# Mutational analysis of a nanobody against a bacterial lipoprotein

The target was the small peptidoglycan-associated lipoprotein from Bacillales.

Target sequence: MKLKLGSIFFSMFLLAACSTVDSDALANINLDGEGYHLLFFSDEEKIKLENNYYDVLLDLRKKFPNEMADVILVQSTNKNEKIKKFDVSVYPTLIVIKDGEEKTRIEGKKSKREIMNHLMDAMEKQKTK

Starting nanobody, numbered sequentially along the chain: EVQLVESGGGLVQPGRSLTLSCAASGFTYRSPISGWYRQAPGKQRELVALIRDEGTEYADSVKGRFTISRDNAKNSIYLQMNSLRPEDTALYYCAKEVFSGSGIVSRLEEYWGQGTQVTVSS

Predicted starting complex, target first:
Amino acid sequence: MKLKLGSIFFSMFLLAACSTVDSDALANINLDGEGYHLLFFSDEEKIKLENNYYDVLLDLRKKFPNEMADVILVQSTNKNEKIKKFDVSVYPTLIVIKDGEEKTRIEGKKSKREIMNHLMDAMEKQKTK
Amino acid sequence: EVQLVESGGGLVQPGRSLTLSCAASGFTYRSPISGWYRQAPGKQRELVALIRDEGTEYADSVKGRFTISRDNAKNSIYLQMNSLRPEDTALYYCAKEVFSGSGIVSRLEEYWGQGTQVTVSS
């Protein structure tokens, strides 16, 4: 399987603010809002289990850029109230939120096909093959 | 904030070798996928090589001649190009998919360098 180029994203070479903060990233996250929000819960000690998730996420961002626009990594030590309610104990875990409601979650090491099927179902897309 | 800078391009004769380097700067949590792409004049940009936490992938046209590698301590990736041919002439781009931001919450973003020219000619 060939990995496709990710789509556009800006790369802006600017010394804006260099800082920092958990609260900055979380302040910009509206998990209760319209559309899809993907939360990827990552543990540094389990990173080798994450490759298939990244491959699928990158492929889907090219195919469905609007639905896949909001992909957020959360490190395993986050105690924020917005995040803690998801009760994640298996790593990695990918959760899909649509319009404020959890549509699916995928836990642990999974094949690309399993991850793709779960995400296509959550986005209500038909498999094309 | 995140910047990729390629280097190591140049003019070389067929059959010779070059090593390209791509250094990343700026804050990143993880870079799960990094790669080299190239674009020859009048052609589409194409994948040359990818490196992930586990494993590498190469375009058929460079397999056996090119090797991608990574040095995480220097936040850098490399492309060793051996047995260069005129058809390898292109602008070579480094690209990375990274979780960008600071602290324990970050976003998945894609970054590209500006490219380094490789010209293989007598």

All structures and outcomes described here were computed predictions, not laboratory measurements.

## 1. Arg52 to Gln

Mutating Arg52 to Gln in CDR2 lowered predicted affinity relative to the parent, the best design so far. The arginine had only grazed target Asn51 and Asp55, and the variant could not be placed reliably. Positive charge near the aspartate may have helped even without close contact.

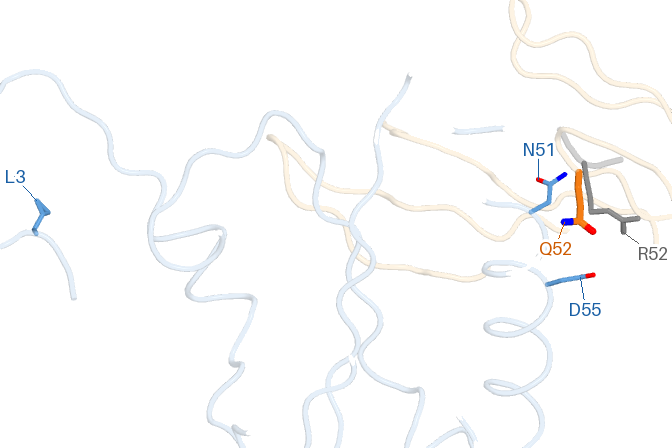
Arg52 to Gln, with the old side chain gray, the new one orange, and target Leu3, Asn51 and Asp55 blue. The close-ups each come from a single predicted structure, whose polar contacts are dashed; the description keeps to bonds found in a majority of the models.

## 2. Ile104 to Tyr and Glu110 to Asn

The CDR3 variant combining Ile104 to Tyr with Glu110 to Asn scored below the parent. Ile104 had rested against target Gln75 and Asn78, sharing a backbone hydrogen bond with the former, while Glu110 had no consistent partner. With the variant's binding mode uncertain, neither mutation could be singled out.

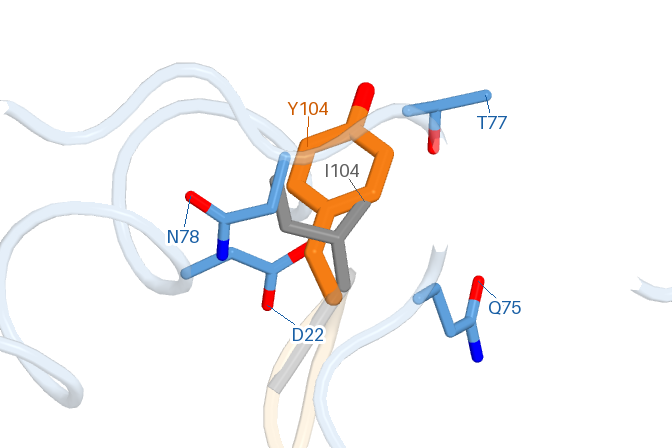
Ile104 to Tyr beside target Asp22, Gln75, Thr77 and Asn78.

## 3. Ser106 to Pro

Predicted binding was much weaker after Ser106 was changed to Pro. This CDR3 serine had formed a main-chain hydrogen bond with Leu73, in a strand of the target. Proline restricts backbone geometry and may have suited this parent's loop poorly, but no dependable model of the complex emerged to confirm that.

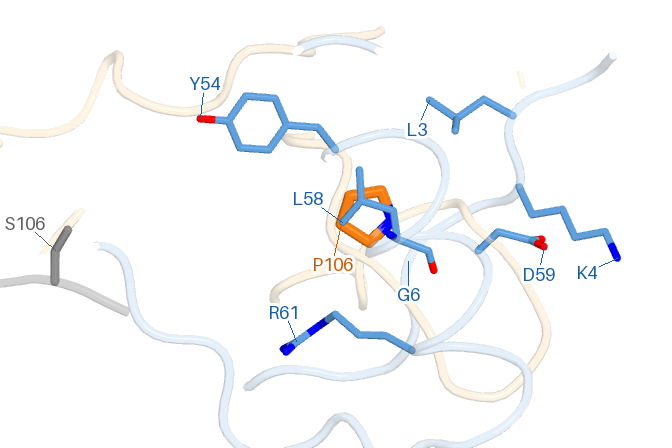
Ser106 to Pro overlaid on the parent's pose, with target residues including Tyr54, Leu58, Asp59 and Arg61.

## 4. Phe99 to Met and Tyr111 to Arg

Together, Phe99 to Met and Tyr111 to Arg were predicted to be damaging. In the parent's CDR3, Phe99 lay against target Tyr54 and Leu73, whereas Tyr111 made no lasting contact. Losing an aromatic ring from that hydrophobic surface was a plausible cause, although the second mutation and an uncertain pose left the question open.

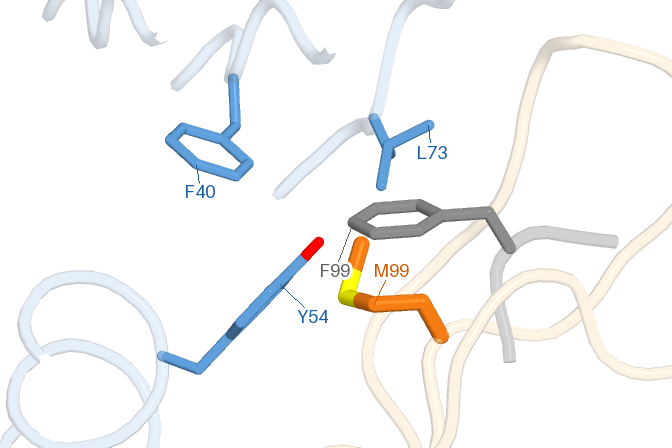
Phe99 to Met near target Phe40, Tyr54 and Leu73.

## 5. Leu108 to Phe

With Leu108 mutated to Phe, the nanobody was predicted to bind worse. The CDR3 leucine had packed against target Val71, and its backbone had hydrogen-bonded to that residue and to target Arg61. The variant lacked a convincing pose, perhaps because a larger, rigid ring fitted badly where the backbone was held so close.

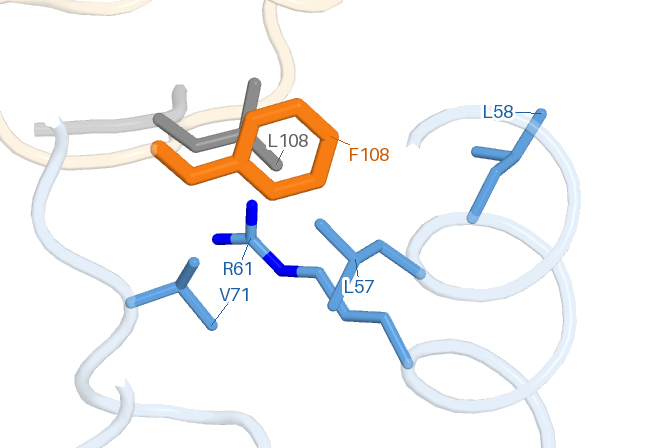
Leu108 to Phe among target Leu57, Leu58, Arg61 and Val71.

## 6. Pro32 to Leu

Changing Pro32 to Leu in CDR1 gave much higher predicted affinity, and this variant became the parent. Proline had contacted only Tyr54 of the target, while leucine also reached Leu58, one turn along the same helix. Binder Phe99 additionally gained contact with target Val71. The longer aliphatic side chain probably covered the hydrophobic helix face more completely.

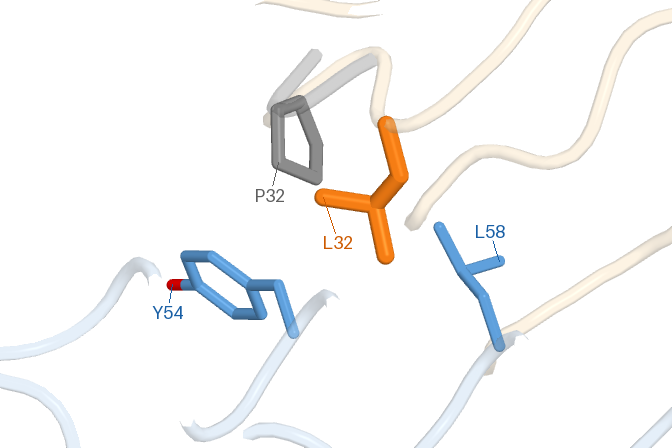
Pro32 to Leu against target Tyr54 and Leu58.

## 7. Glu57 to Leu and Ile104 to Gly

The pairing of Glu57 to Leu with Ile104 to Gly scored above the parent, and both mutations were carried forward. Position 57, in CDR2, had no stable target contact before or after. Gly104 gave up packing against target Asp22 and Asn78 but kept the backbone hydrogen bond to Gln75. The pose moved, and binder Arg30 lost a hydrogen bond to target Ser42. These contacts did not explain the gain.

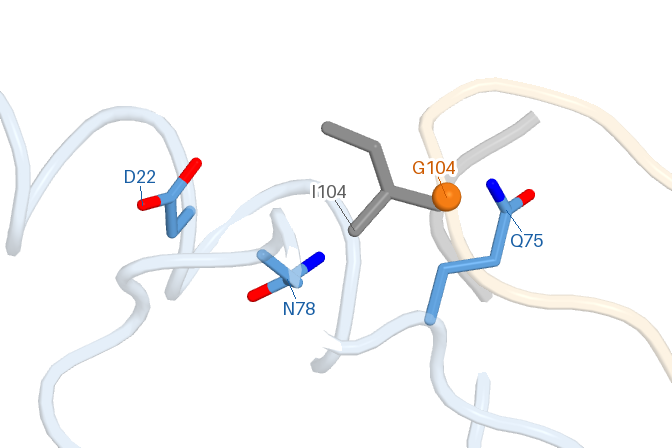
Ile104 to Gly beside target Asp22, Gln75 and Asn78.

## 8. Arg30 to Ser

Arg30 to Ser was predicted to be severely damaging. The CDR1 arginine had lain against target Ile47 and Tyr54 and formed a salt bridge with Glu50, and serine kept none of this. As the nanobody shifted, its Tyr29, Glu54 and Glu97 lost contacts with target Leu73, Asn51 and Arg61, respectively. Both the reach and the charge of arginine appeared to matter.

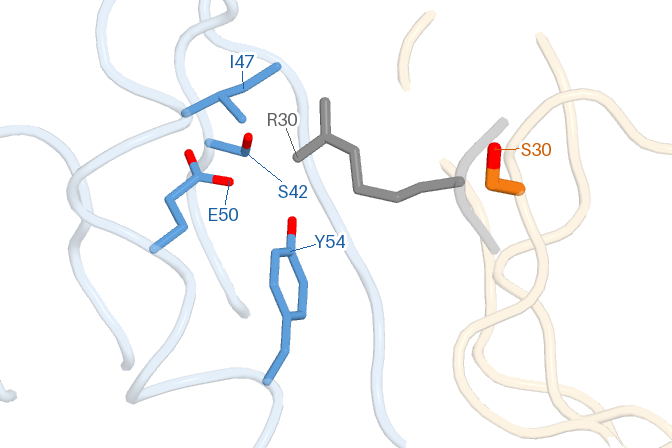
Arg30 to Ser with target Ser42, Ile47, Glu50 and Tyr54.

## 9. Leu32 to Phe and Phe99 to Met

Predicted affinity was far lower for Leu32 to Phe combined with Phe99 to Met. Phe32 still met target Tyr54 and Leu58, while Met99 retained target Tyr54 and Leu73 but lost Val71. In the altered pose, binder Leu108 gained target Leu58, but binder Arg30, Glu54 and Glu97 lost contacts with target Ile47, Asn51 and Arg61, respectively. Both replacements were hydrophobic, which suggested a problem of shape at one or both positions.

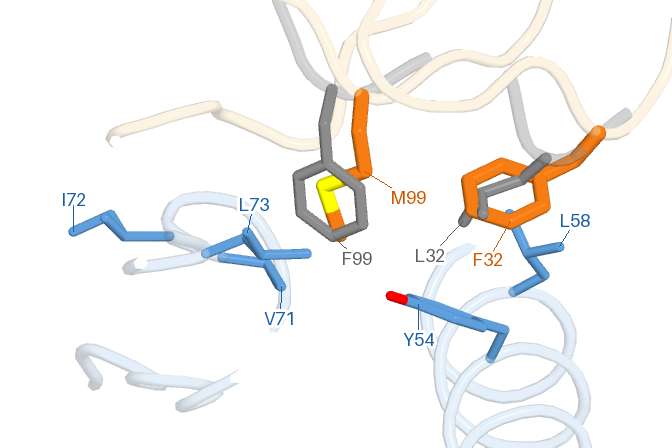
Leu32 to Phe and Phe99 to Met near target Tyr54, Leu58, Val71, Ile72 and Leu73.

## 10. Phe27 to Ile and Tyr29 to Ser

A variant carrying Phe27 to Ile and Tyr29 to Ser, both in CDR1, scored far below the parent. Neither residue at position 27 engaged the target steadily. Tyr29 had covered target Leu73 and Gln75, contacts that serine did not keep. The pose also changed, separating binder Arg30 from target Tyr54 and binder Glu97 from target Arg61. The missing tyrosine ring may have mattered, though position 27 could also have influenced loop shape.

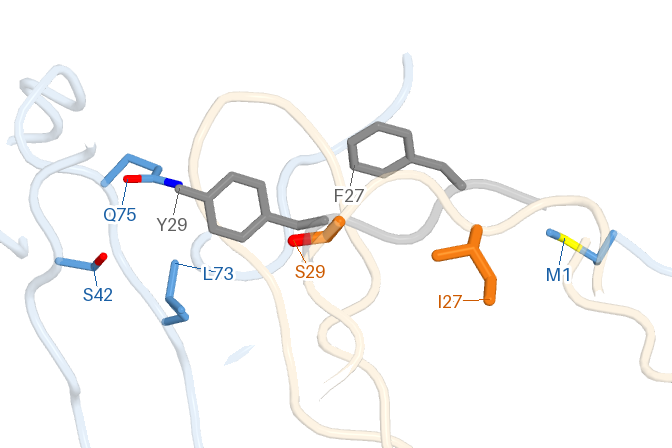
Phe27 to Ile and Tyr29 to Ser with target Met1, Ser42, Leu73 and Gln75.

## 11. Arg30 to Trp

Mutation of Arg30 to Trp made predicted binding weaker. In a displaced pose, tryptophan held on to target Ile47 but lost the Tyr54 contact and the Glu50 salt bridge. A large neutral ring apparently replaced only part of what arginine supplied to this helix.

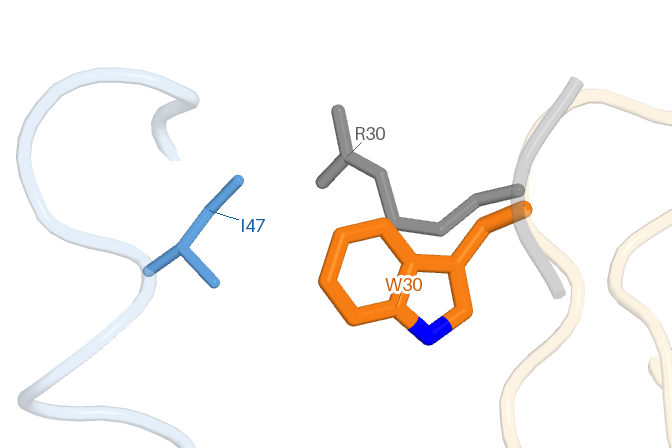
Arg30 to Trp beside target Ile47, with the parent superimposed on the new pose.

## 12. Ile33 to Ser and Ser106 to Pro

Ile33 to Ser together with Ser106 to Pro was predicted to be advantageous, and the variant became the parent. In CDR1, Ser33 only brushed target Leu58, against which isoleucine had packed. Pro106 added packing against target Leu26 and Leu73 and kept a backbone hydrogen bond to the latter, presumably through its carbonyl, since proline has no amide hydrogen.

The nanobody resettled, bringing its Phe99 onto target Phe40 and its Val105 onto target Ile72. Binder Arg30 regained its hydrogen bond to target Ser42 but stopped packing against Tyr54, and binder Glu97 lost its packing and salt bridge with target Arg61. The contrast with variant 3 suggested that proline's effect depended on Ser33, on the mutations retained in between, or on both.

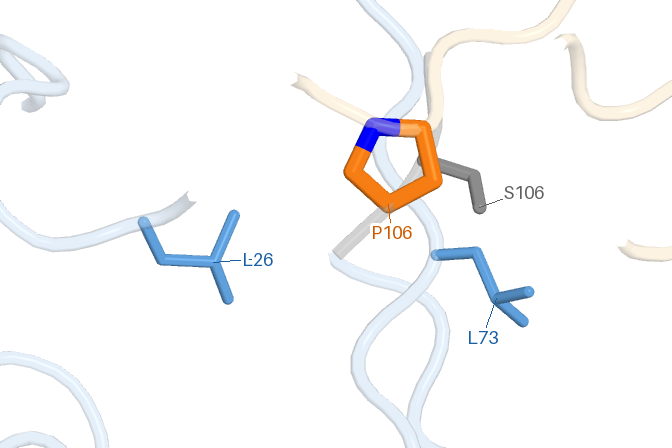
Ser106 to Pro against target Leu26 and Leu73.

## 13. Glu109 to Trp

Glu109 to Trp was predicted to be tolerated, scoring about level with the parent, which was retained. Either side chain at this CDR3 position merely skimmed target Arg61, so the added bulk seemed to find little to bury. Binder Pro106 lost its packing against target Leu73 without evident net cost.

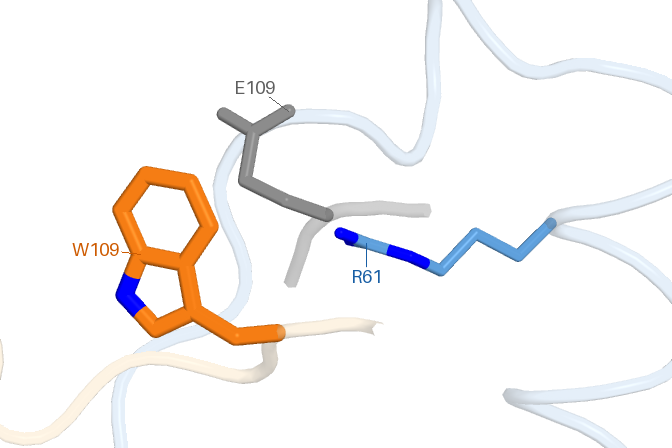
Glu109 to Trp near target Arg61.

## 14. Arg52 to Trp and Glu97 to Asp

With Arg52 mutated to Trp and Glu97 to Asp, the nanobody was predicted to bind much worse. In this parent, Arg52 formed a salt bridge with target Asp55, whereas tryptophan found no steady partner. Asp97, in CDR3, preserved the contact with target Leu58. A loss of charge pairing would agree with variant 1, although the shorter side chain at position 97 may have contributed.

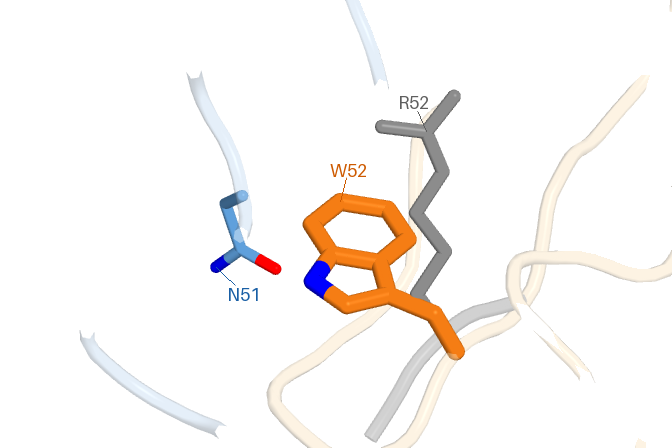
Arg52 to Trp near target Asn51, with the parent superimposed on the new pose.

## 15. Glu97 to Asn and Leu108 to Glu

Combining Glu97 to Asn with Leu108 to Glu left predicted binding far weaker. Glu97 had contacted target Leu58, and Leu108 had nestled among target Leu58, Arg61 and Val71, with backbone hydrogen bonds to the last two. No reliable complex was obtained for the variant. Burying a carboxylate in this largely nonpolar site was probably costly, but the two mutations were not tested separately.

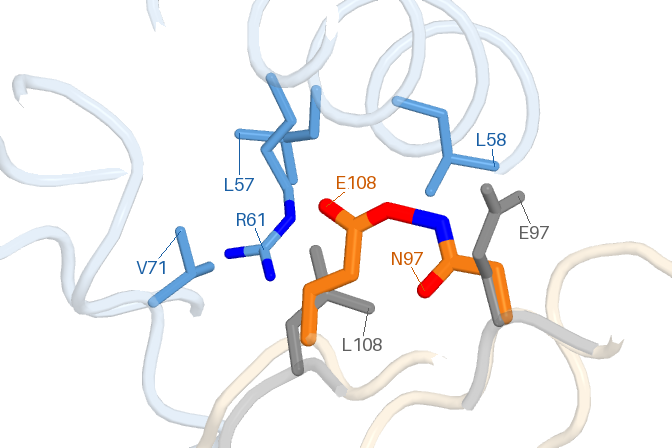
Glu97 to Asn and Leu108 to Glu overlaid on the parent's pose, with target Leu57, Leu58, Arg61 and Val71.

## 16. Leu32 to Phe

On its own, Leu32 to Phe gave much lower predicted affinity. The ring still contacted target Tyr54 and Leu58, but binder Tyr29 came away from target Leu73 and Gln75. The extra bulk probably displaced neighbouring parts of CDR1, and it may also have contributed to the result for variant 9.

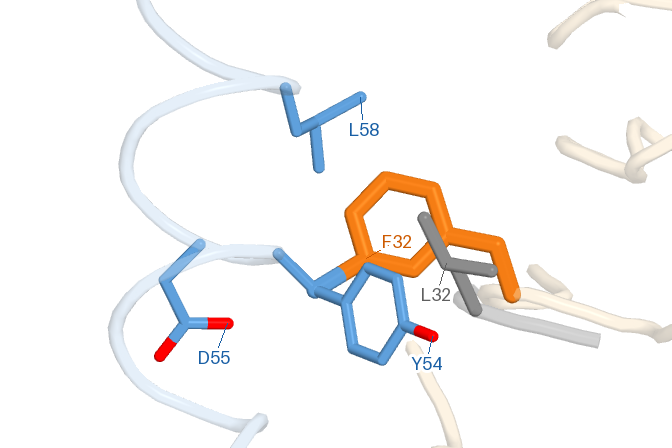
Leu32 to Phe beside target Tyr54, Asp55 and Leu58.

## 17. Tyr29 to Gly and Asp53 to Glu

The variant with Tyr29 to Gly and Asp53 to Glu scored below the parent. Glycine lost the packing against target Leu73 and Gln75, while Glu53 in CDR2 turned a marginal contact with target Asn51 into a firm one. Binder Arg52 gained a salt bridge to target Asp59, and binder Phe99 exchanged target Phe40 for Tyr54. These gains apparently did not offset the missing tyrosine, consistent with variant 10.

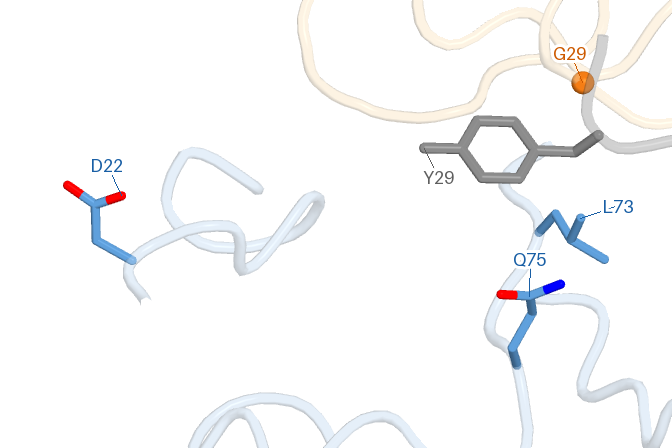
Tyr29 to Gly near target Asp22, Leu73 and Gln75.

## The best design and the target's preferences

Variant 12 was the best overall and was predicted to bind far better than the starting nanobody. It carried Pro32 to Leu, Ile33 to Ser, Glu57 to Leu, Ile104 to Gly and Ser106 to Pro, and its interface was modelled with confidence.

Final sequence: EVQLVESGGGLVQPGRSLTLSCAASGFTYRSLSSGWYRQAPGKQRELVALIRDEGTLYADSVKGRFTISRDNAKNSIYLQMNSLRPEDTALYYCAKEVFSGSGGVPRLEEYWGQGTQVTVSS

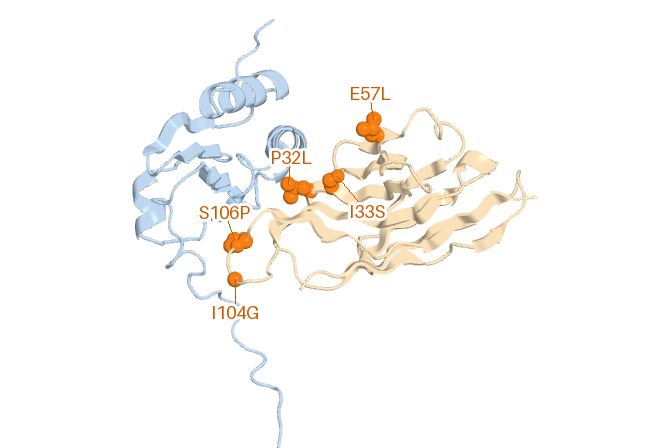
The final complex, with the target pale blue, the nanobody pale orange and side chains that differ from the start as orange spheres.

The predictions favored closely fitted hydrophobic side chains across the target's helix and strands. These were leucine at binder position 32 against target Tyr54 and Leu58, tyrosine at 29 over target Leu73 and Gln75, and leucine at 108 beside target Val71. Binder Phe99 covered target Phe40, Val71 and Leu73, although the evidence for it, as for Tyr29, came only from paired mutations. Backbone hydrogen bonds from binder positions 106 and 108 held CDR3 along the target strand, with proline at 106 favored only in the later background.

Around this core, the predictions favored arginines facing acidic residues: binder Arg30 with target Glu50, and binder Arg52 with target Asp55. Binder Arg107 paired similarly with target Asp70 but was never varied. The models argued against removing the charge at binder position 30 or 52, enlarging Leu32 or Leu108 to phenylalanine, and combinations that shortened Tyr29, replaced Phe99 or placed an acid at position 108.